# An antibody interface on a DUF4357 domain-containing protein

An aspartate, set beside a glycine in a short loop, marked the site on the target, a DUF4357 domain-containing protein from Alphaproteobacteria. The binder was an antibody Fv. All structures and binding outcomes described here were computed rather than measured.

Target sequence: MSENDWFVMRPQKAQAYGRPVGDGFLVRKGSTAMREGSPRVKRDREERDRLVRQGVLVPDTDPDLYRFSRDHLFGSSSVAGGIVKDGNCSGPQSWRRPTDRKTIKEVFR

Starting design: VH: EVQLVESGGGLVQPDGSLRLSCAVSGYSSSDTNNINWIRQTPGKGLEWVASVGEDGMTLYNPSVKGRITISRDGSKNTFYLQMNSLRAEDTAVYYCAKKLFSASLGRFYVWGQGTLVTVSS VL: DIQLTQSPSSLSASVGDRVTITCRASKSVSVLSVNLLNWYQQKPGRAPKLLIYAASWLASGVPSRFSGSGSGTDFTLTISSLQPEDFATYYCQQILSPTRTFGQGTKVEIK

Co-folded model of the target and the binder:
Amino acid sequence: MSENDWFVMRPQKAQAYGRPVGDGFLVRKGSTAMREGSPRVKRDREERDRLVRQGVLVPDTDPDLYRFSRDHLFGSSSVAGGIVKDGNCSGPQSWRRPTDRKTIKEVFR
Amino acid sequence: EVQLVESGGGLVQPDGSLRLSCAVSGYSSSDTNNINWIRQTPGKGLEWVASVGEDGMTLYNPSVKGRITISRDGSKNTFYLQMNSLRAEDTAVYYCAKKLFSASLGRFYVWGQGTLVTVSS
Amino acid sequence: DIQLTQSPSSLSASVGDRVTITCRASKSVSVLSVNLLNWYQQKPGRAPKLLIYAASWLASGVPSRFSGSGSGTDFTLTISSLQPEDFATYYCQQILSPTRTFGQGTKVEIK
């Protein structure tokens, strides 16, 4: 896989790598996610907590983060991004390719 | 419960146009809003046609790009497939399908019952 | 384009039989550890229904007699004990490439 195959989000301390697959979104093993995002953001943690129970998300060495223990296919880039930042996310406008900084929306318009 | 109802099919002459609709009911606005159009013919079987995603992003099968446009109305409850320059090979049953994402259930798909498009002179 | 070839094109089987259907892709449909292949069931006069996603994960409400396996280019759908309601046509679908190609289908008929 070349670096041009991946999009990146870096909310706060987290850094996650993902790519669109069909109408879903694949997040790479080793990506990190915030345990707690912005304190003033309303959030639904049901999916995040399920991933923790299933061992998909595990504690990171940084106590502020979870880490993806394996690759995981999400239903959308917005769900994936929401879990990574622990908050509301417009996935197509948030995930960026590192080589040209284009968002998913800009690449697939 | 989520339901999808296709409409707008019918008989059309070659090089004509037709607009299909997919009405979505019973779904929360907080869910991913991916609508897919898939068509089925005896000769080519099932073929994915187009999709529109959460921020209005559209994707098309290269075989139909330039002739077919997917869109949604401002209410976000109805999705359209505009088909132009129709050919005999576009004769098919057209389905819309919605991916449902439930945090506790994973993912699953709901399909409408289909609408028949016949292109014949 | 990624072409999907199913085998067999049709089969006849009795209730209780173990049924195996294969799907071969013209190139790999795996990205890292995830297999981008779905299986669908379609009964006459009805829309397709998702059975298996990511090669091996059962969709919600699908009986445990259905299972999927495989990776890369070779995939298998298995029905461990065929039931009367399982007489249908089965399709595989790849979702790696934009064409999202389906296999040609496998018709399962009662003997």

Heavy- and light-chain residues carry the prefixes H: and L:, target residues have none, and numbering is sequential along each chain. In the starting model the aspartate, D23, formed a salt bridge with H:K99. CDR-H2 met S76, S78 and P92, while CDR-L1 lay across V21, L26, D71 and L73. Each design was made from, and compared with, the best so far, termed the working design.

## The light-chain loops at D71 and G22

The first design combined L:L32G and L:S33F in CDR-L1, and the predicted verdict was an impaired binder. L:L32 had rested against W6 and D71, and L:S33 had hydrogen-bonded to D71 through both backbone and side chain. The variant could not be placed reliably. Losing the leucine's bulk or the serine's hydroxyl may have been responsible, but the two effects were not separated.

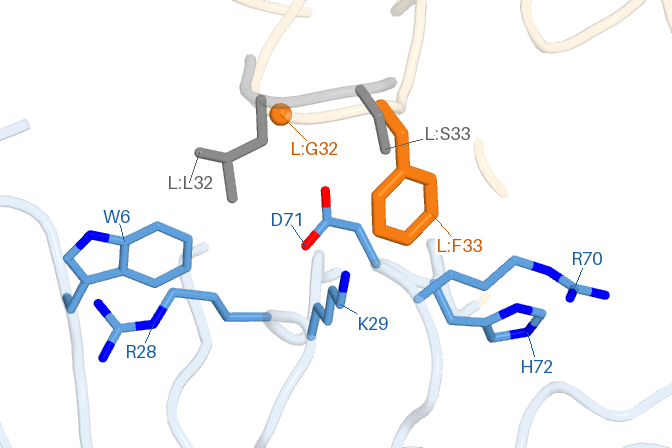
L:L32G and L:S33F laid onto the earlier pose near W6, R28 and D71, with old side chains gray, new ones orange and target residues blue. Throughout, dashed lines are the polar contacts of just the one model drawn; the text follows the consensus of the predictions, so the two can differ.

L:I95L, in CDR-L3, pushed predicted binding neither up nor down. Isoleucine had shared a backbone hydrogen bond with G22, whereas leucine only grazed G22 and D23. Some contacts of H:N36 and H:K99 with D23 also disappeared, apparently at little cost. The mutation was not kept.

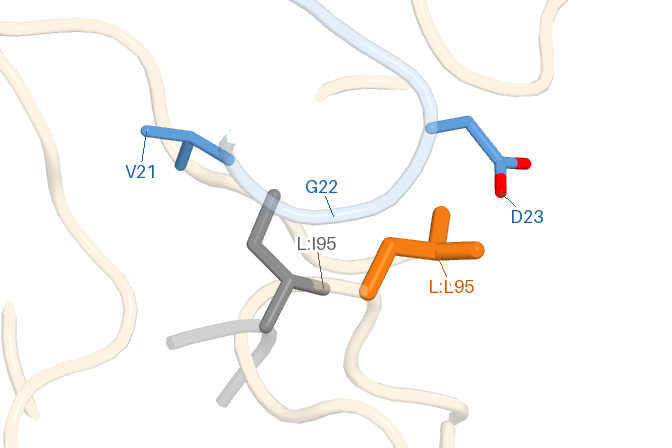
L:I95L beside V21, G22 and D23.

Taken on its own, L:P98L appeared to favor binding in the model, and it entered the working design. Neither residue at this CDR-L3 position touched the target consistently, so direct contacts did not explain the gain. Replacing proline may have freed the loop's backbone to adjust.

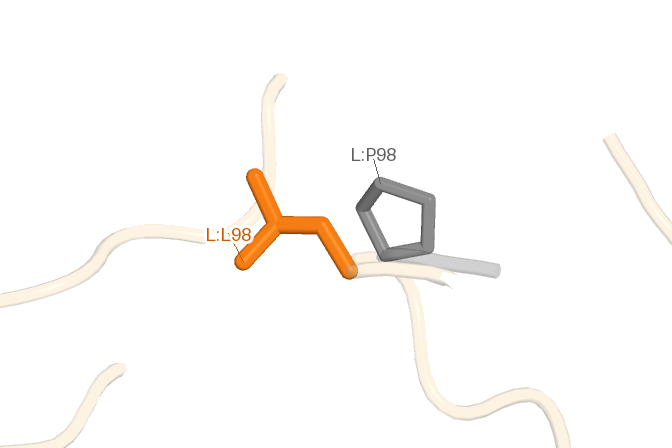
L:P98L, with no target residue close enough to be drawn.

The model suggested that L:S33T left affinity higher than before, and it too was retained. Threonine preserved both hydrogen bonds to D71, and its branched side chain may have steadied CDR-L1. Elsewhere, L:I95 settled against D23, and backbone hydrogen bonds formed from L:I95 to D23 and from L:L96 to G22. As this CDR-L3 backbone pairing appeared, H:K99 lost its bond to the D23 backbone and its packing against G75.

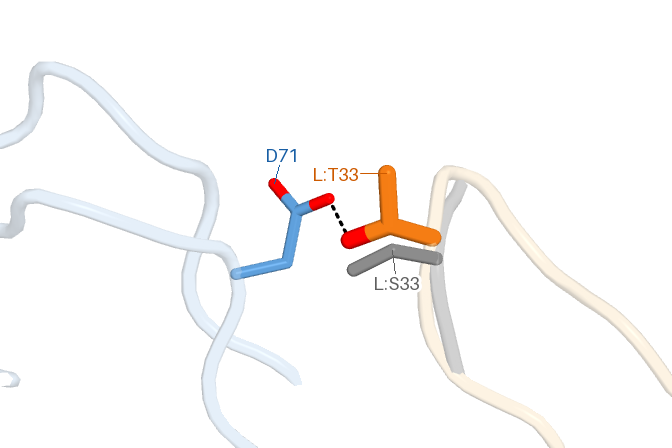
L:S33T beside D71.

## CDR-H2 and the margins of the site

For H:M57L, in CDR-H2, the computed verdict was an equivalent binder, and methionine stayed. It had lain against I104 and F108 on a target helix, while leucine reached only F108. New contacts, of H:A103 with E47 and L:V34 with L73, may have offset the shorter reach.

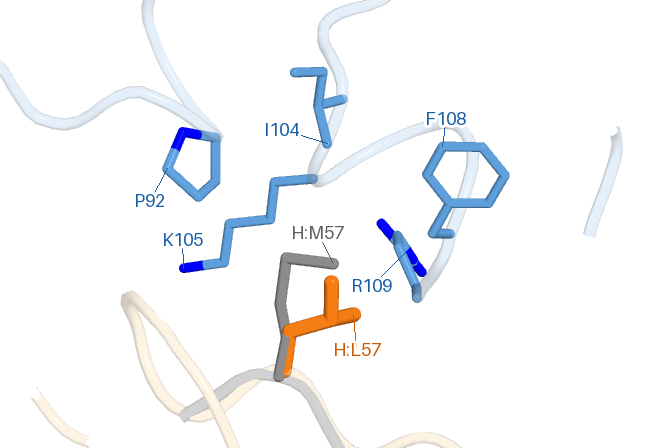
H:M57L near P92, I104, K105 and F108.

Together, H:D55K and L:A54F pushed predicted binding sharply downward. H:D55, in CDR-H2, had hydrogen-bonded to S90 and Q93, whereas L:A54, in CDR-L2, had made no lasting contact. No dependable complex emerged. Lysine may have lost those bonds and been repelled by nearby K105, or phenylalanine may have crowded neighboring loops; neither could be singled out.

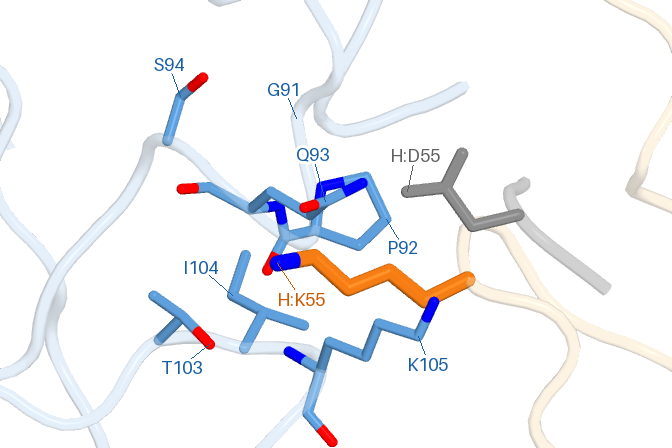
H:D55K laid onto the earlier pose near P92, Q93 and K105.

By itself, H:D31L appeared to disfavor binding in the prediction. This CDR-H1 position had no persistent target contact before or after, leaving the loss unexplained at the interface. A hydrophobic side chain may simply have suited the loop less well than a charged one.

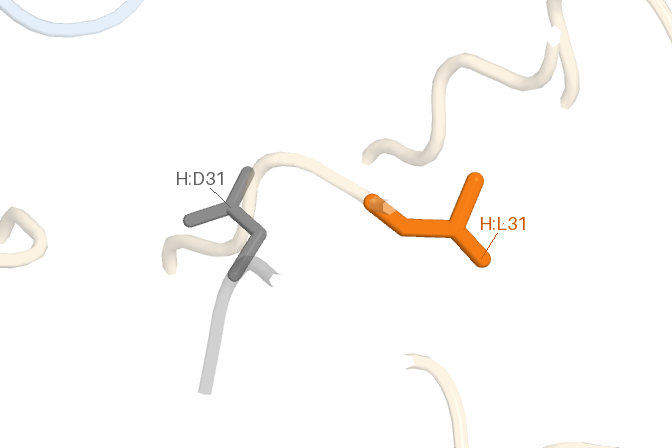
H:D31L, with the old binder laid onto the new pose and no target residue near enough to be drawn.

## Around the G22–D23 loop and the serine cluster

According to the model, L:L98G left affinity far lower than before. Leucine had only brushed M1 and G22, and glycine made no stable contact. The CDR-L3 backbone pairing was lost, although H:K99 regained its bond to the D23 backbone. Since leucine outperformed both rigid proline and flexible glycine, its advantage plausibly lay in the loop shape it supported.

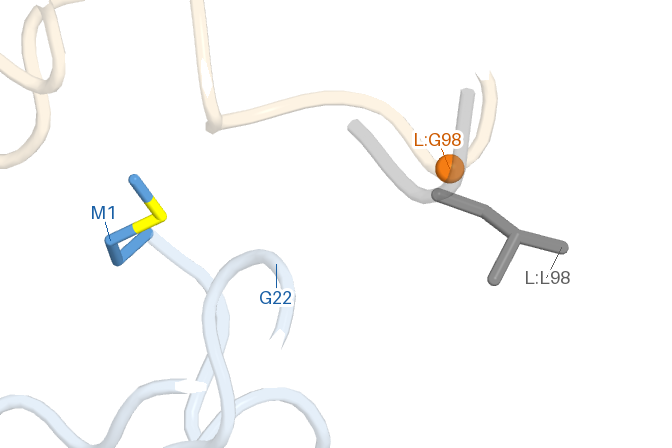
L:L98G near M1 and G22.

The predicted verdict on H:E54T was a severely impaired binder. This CDR-H2 glutamate had hydrogen-bonded to S76, S77, S78 and the S78 backbone, while also lying against P92. Threonine held none of these contacts, the antibody shifted, and the CDR-L3 backbone pairing disappeared. A carboxylate suits the hydroxyls and exposed amides at the start of a helix, and threonine probably lacked both the reach and the charge.

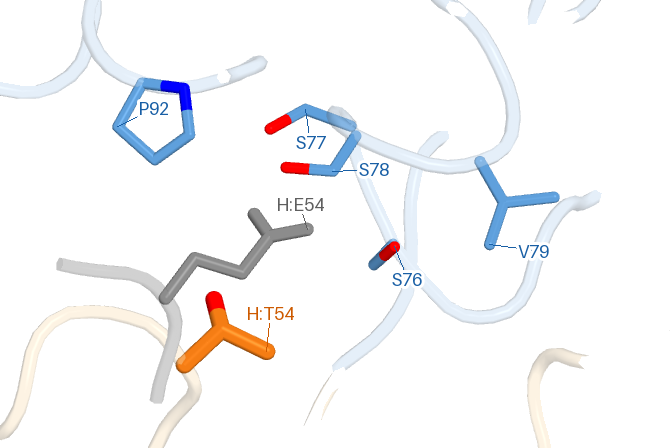
H:E54T facing S76, S77, S78 and P92.

H:Y109F, in CDR-H3, moved computed binding downward. Tyrosine had hydrogen-bonded to D23, which phenylalanine scarcely reached, and the CDR-L3 backbone pairing was again lost. Because the two residues differ only by a hydroxyl, the result pointed to that group as a useful donor to the aspartate.

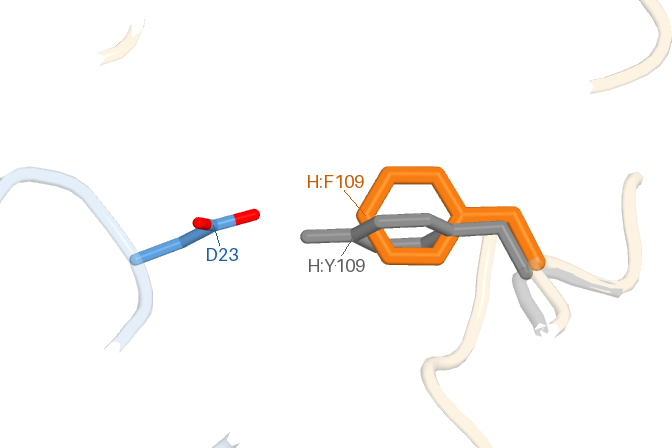
H:Y109F beside D23.

Taken together, H:K99S and L:I95L appeared to disfavor binding strongly, and the model found no convincing placement. H:K99, in CDR-H3, had supplied the salt bridge to D23 and a hydrogen bond to the G75 backbone, while L:I95 had paired with the backbones of G22 and D23. The earlier neutrality of L:I95L made the lost lysine the likelier cause, although that result came from a different working design.

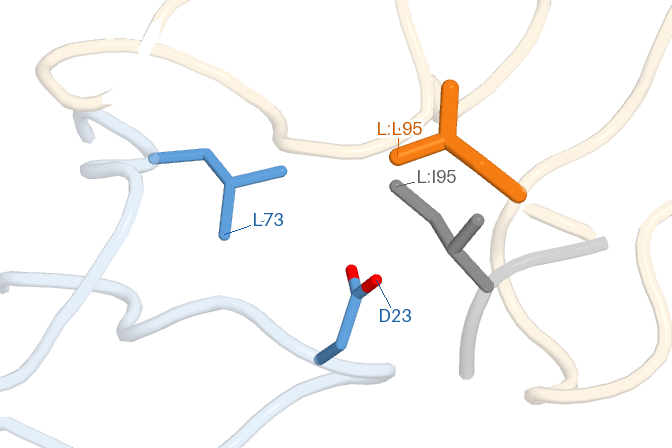
L:I95L near D23 and L73.

The calculation suggested that H:Y109N lowered affinity. The hydrogen bond to D23 vanished, and asparagine found no steady partner on the target. Read alongside the phenylalanine design, this implied that the position needed both a hydrogen-bond donor and the length to deliver it.

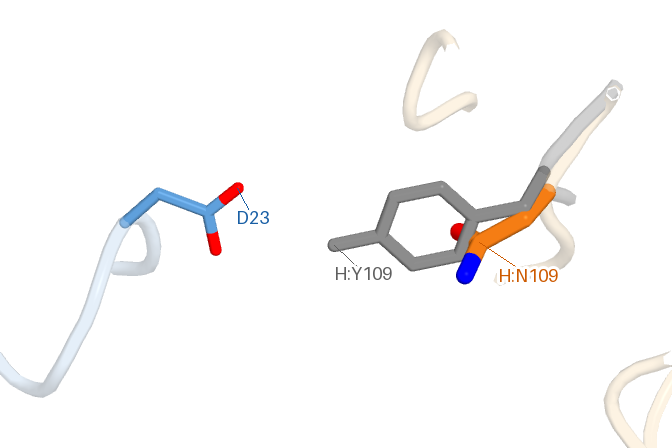
H:Y109N beside D23.

H:E54V was predicted to give a greatly impaired binder. The glutamate's network with S76, S77 and S78 gave way to a complex too uncertain to interpret. Valine resembles threonine in shape but has no hydroxyl, and the large loss with both suggested that a short, branched side chain, polar or not, could not replace glutamate.

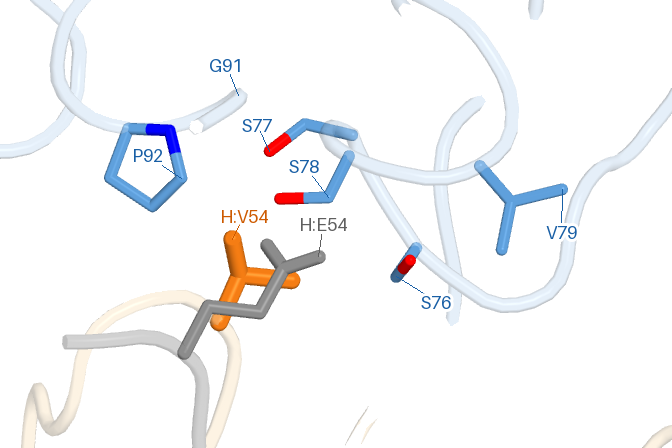
H:E54V laid onto the earlier pose near S76, S77, S78 and P92.

L:N38G, in CDR-L1, drove predicted binding downward. Asparagine had made only a glancing contact with D23; with glycine, both that contact and the CDR-L3 backbone pairing were absent. The asparagine may therefore have acted indirectly, supporting the loops around the aspartate.

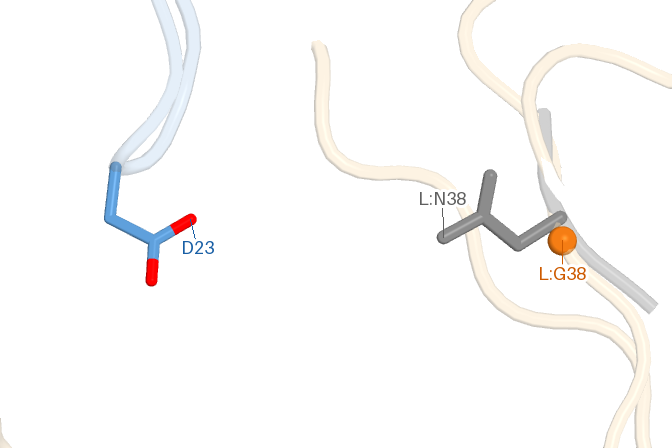
L:N38G near D23.

## The CDR-H3 tip and the CDR1 loops

In isolation, H:S104V appeared to disfavor modelled binding. The CDR-H3 serine had hydrogen-bonded to Q54, whereas valine leaned against R50. Neighboring H:A103 gained contacts with E47 and H72, but these apparently did not compensate for a lost hydroxyl on this polar surface.

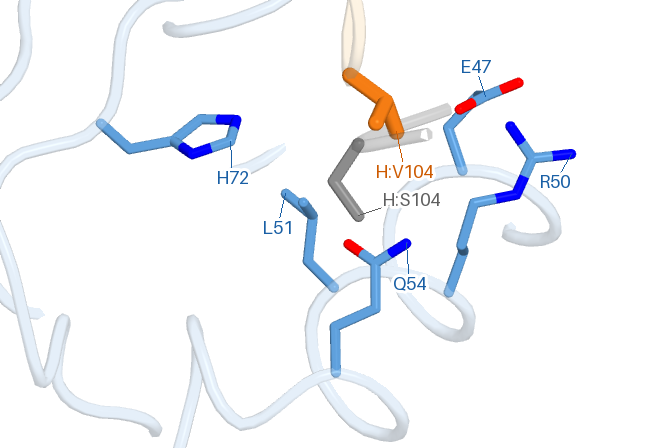
H:S104V among E47, R50, Q54 and H72.

The model indicated that H:F101L with L:V31L raised affinity, and both were carried forward. In CDR-H3, phenylalanine had only skimmed E47 and V79, whereas leucine fitted against G75 and S76. In CDR-L1, the longer leucine kept valine's contacts with R19 and L26. Closer packing at either position could have produced the gain, and neither mutation was tested alone.

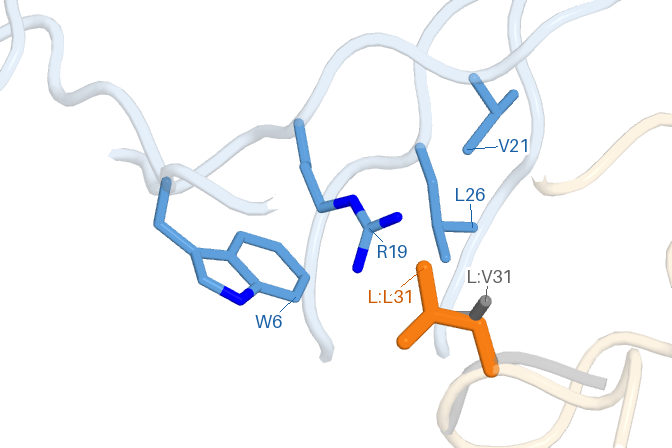
L:V31L near W6, R19, V21 and L26.

For H:N33D, the predicted verdict was an equivalent binder, and the working design was unchanged. Neither residue at this CDR-H1 position engaged the target steadily, so the added charge presumably had little to act on. A new hydrogen bond from the L:L98 backbone to E3 brought no evident benefit.

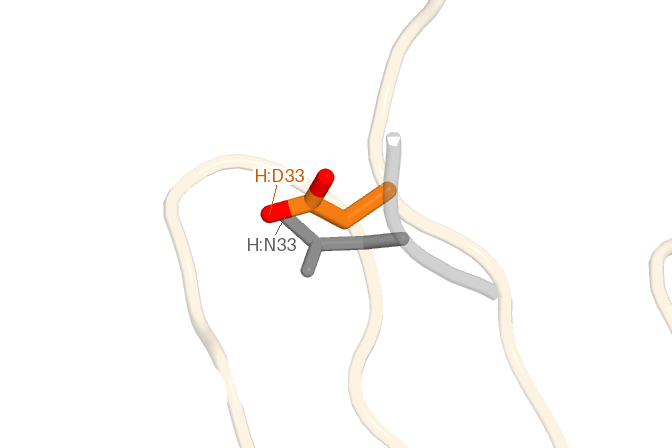
H:N33D, with no target residue close enough to be drawn.

## The interface as a whole

The best design carried H:F101L, L:V31L, L:S33T and L:P98L. It was predicted to bind far better than the starting design, and its interface was modelled with confidence.

Final design: VH: EVQLVESGGGLVQPDGSLRLSCAVSGYSSSDTNNINWIRQTPGKGLEWVASVGEDGMTLYNPSVKGRITISRDGSKNTFYLQMNSLRAEDTAVYYCAKKLLSASLGRFYVWGQGTLVTVSS VL: DIQLTQSPSSLSASVGDRVTITCRASKSVSLLTVNLLNWYQQKPGRAPKLLIYAASWLASGVPSRFSGSGSGTDFTLTISSLQPEDFATYYCQQILSLTRTFGQGTKVEIK

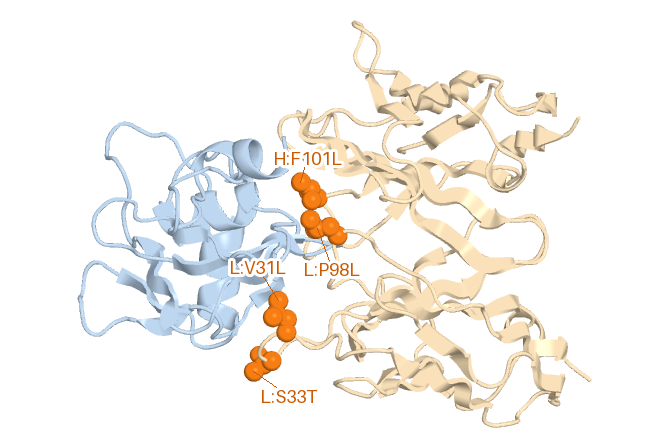
The whole final complex, with the target pale blue, the binder pale orange and side chains that differ from the start as orange spheres.

The predictions favored a binder with two polar anchors. At D23, they preferred the positive charge of H:K99 and the long-reaching hydroxyl of H:Y109, with L:N38 nearby and the CDR-L3 backbone bonded to adjacent G22. At S76, S77 and S78, they preferred the carboxylate of H:E54. Smaller polar residues completed the arrangement: L:T33 at D71, H:D55 at Q93 and K105, and serine rather than valine at H:104.

Around these anchors, the favored surface was largely aliphatic. L:L31, L:L32, L:V34 and L:L36 covered the patch formed by W6, V21, L26 and L73, while H:L101 lay against G75 and S76. L:L98 reached E3, V21 and F108 in the final model, and either methionine or leucine served at H:57 opposite F108. The predictions argued against shortening H:E54, removing hydrogen-bond donors from around D23, or placing glycine at L:38 or L:98. Less certainly, because the evidence came from paired mutations, they also discouraged lysine at H:55, glycine at L:32 and phenylalanine at L:33 or L:54.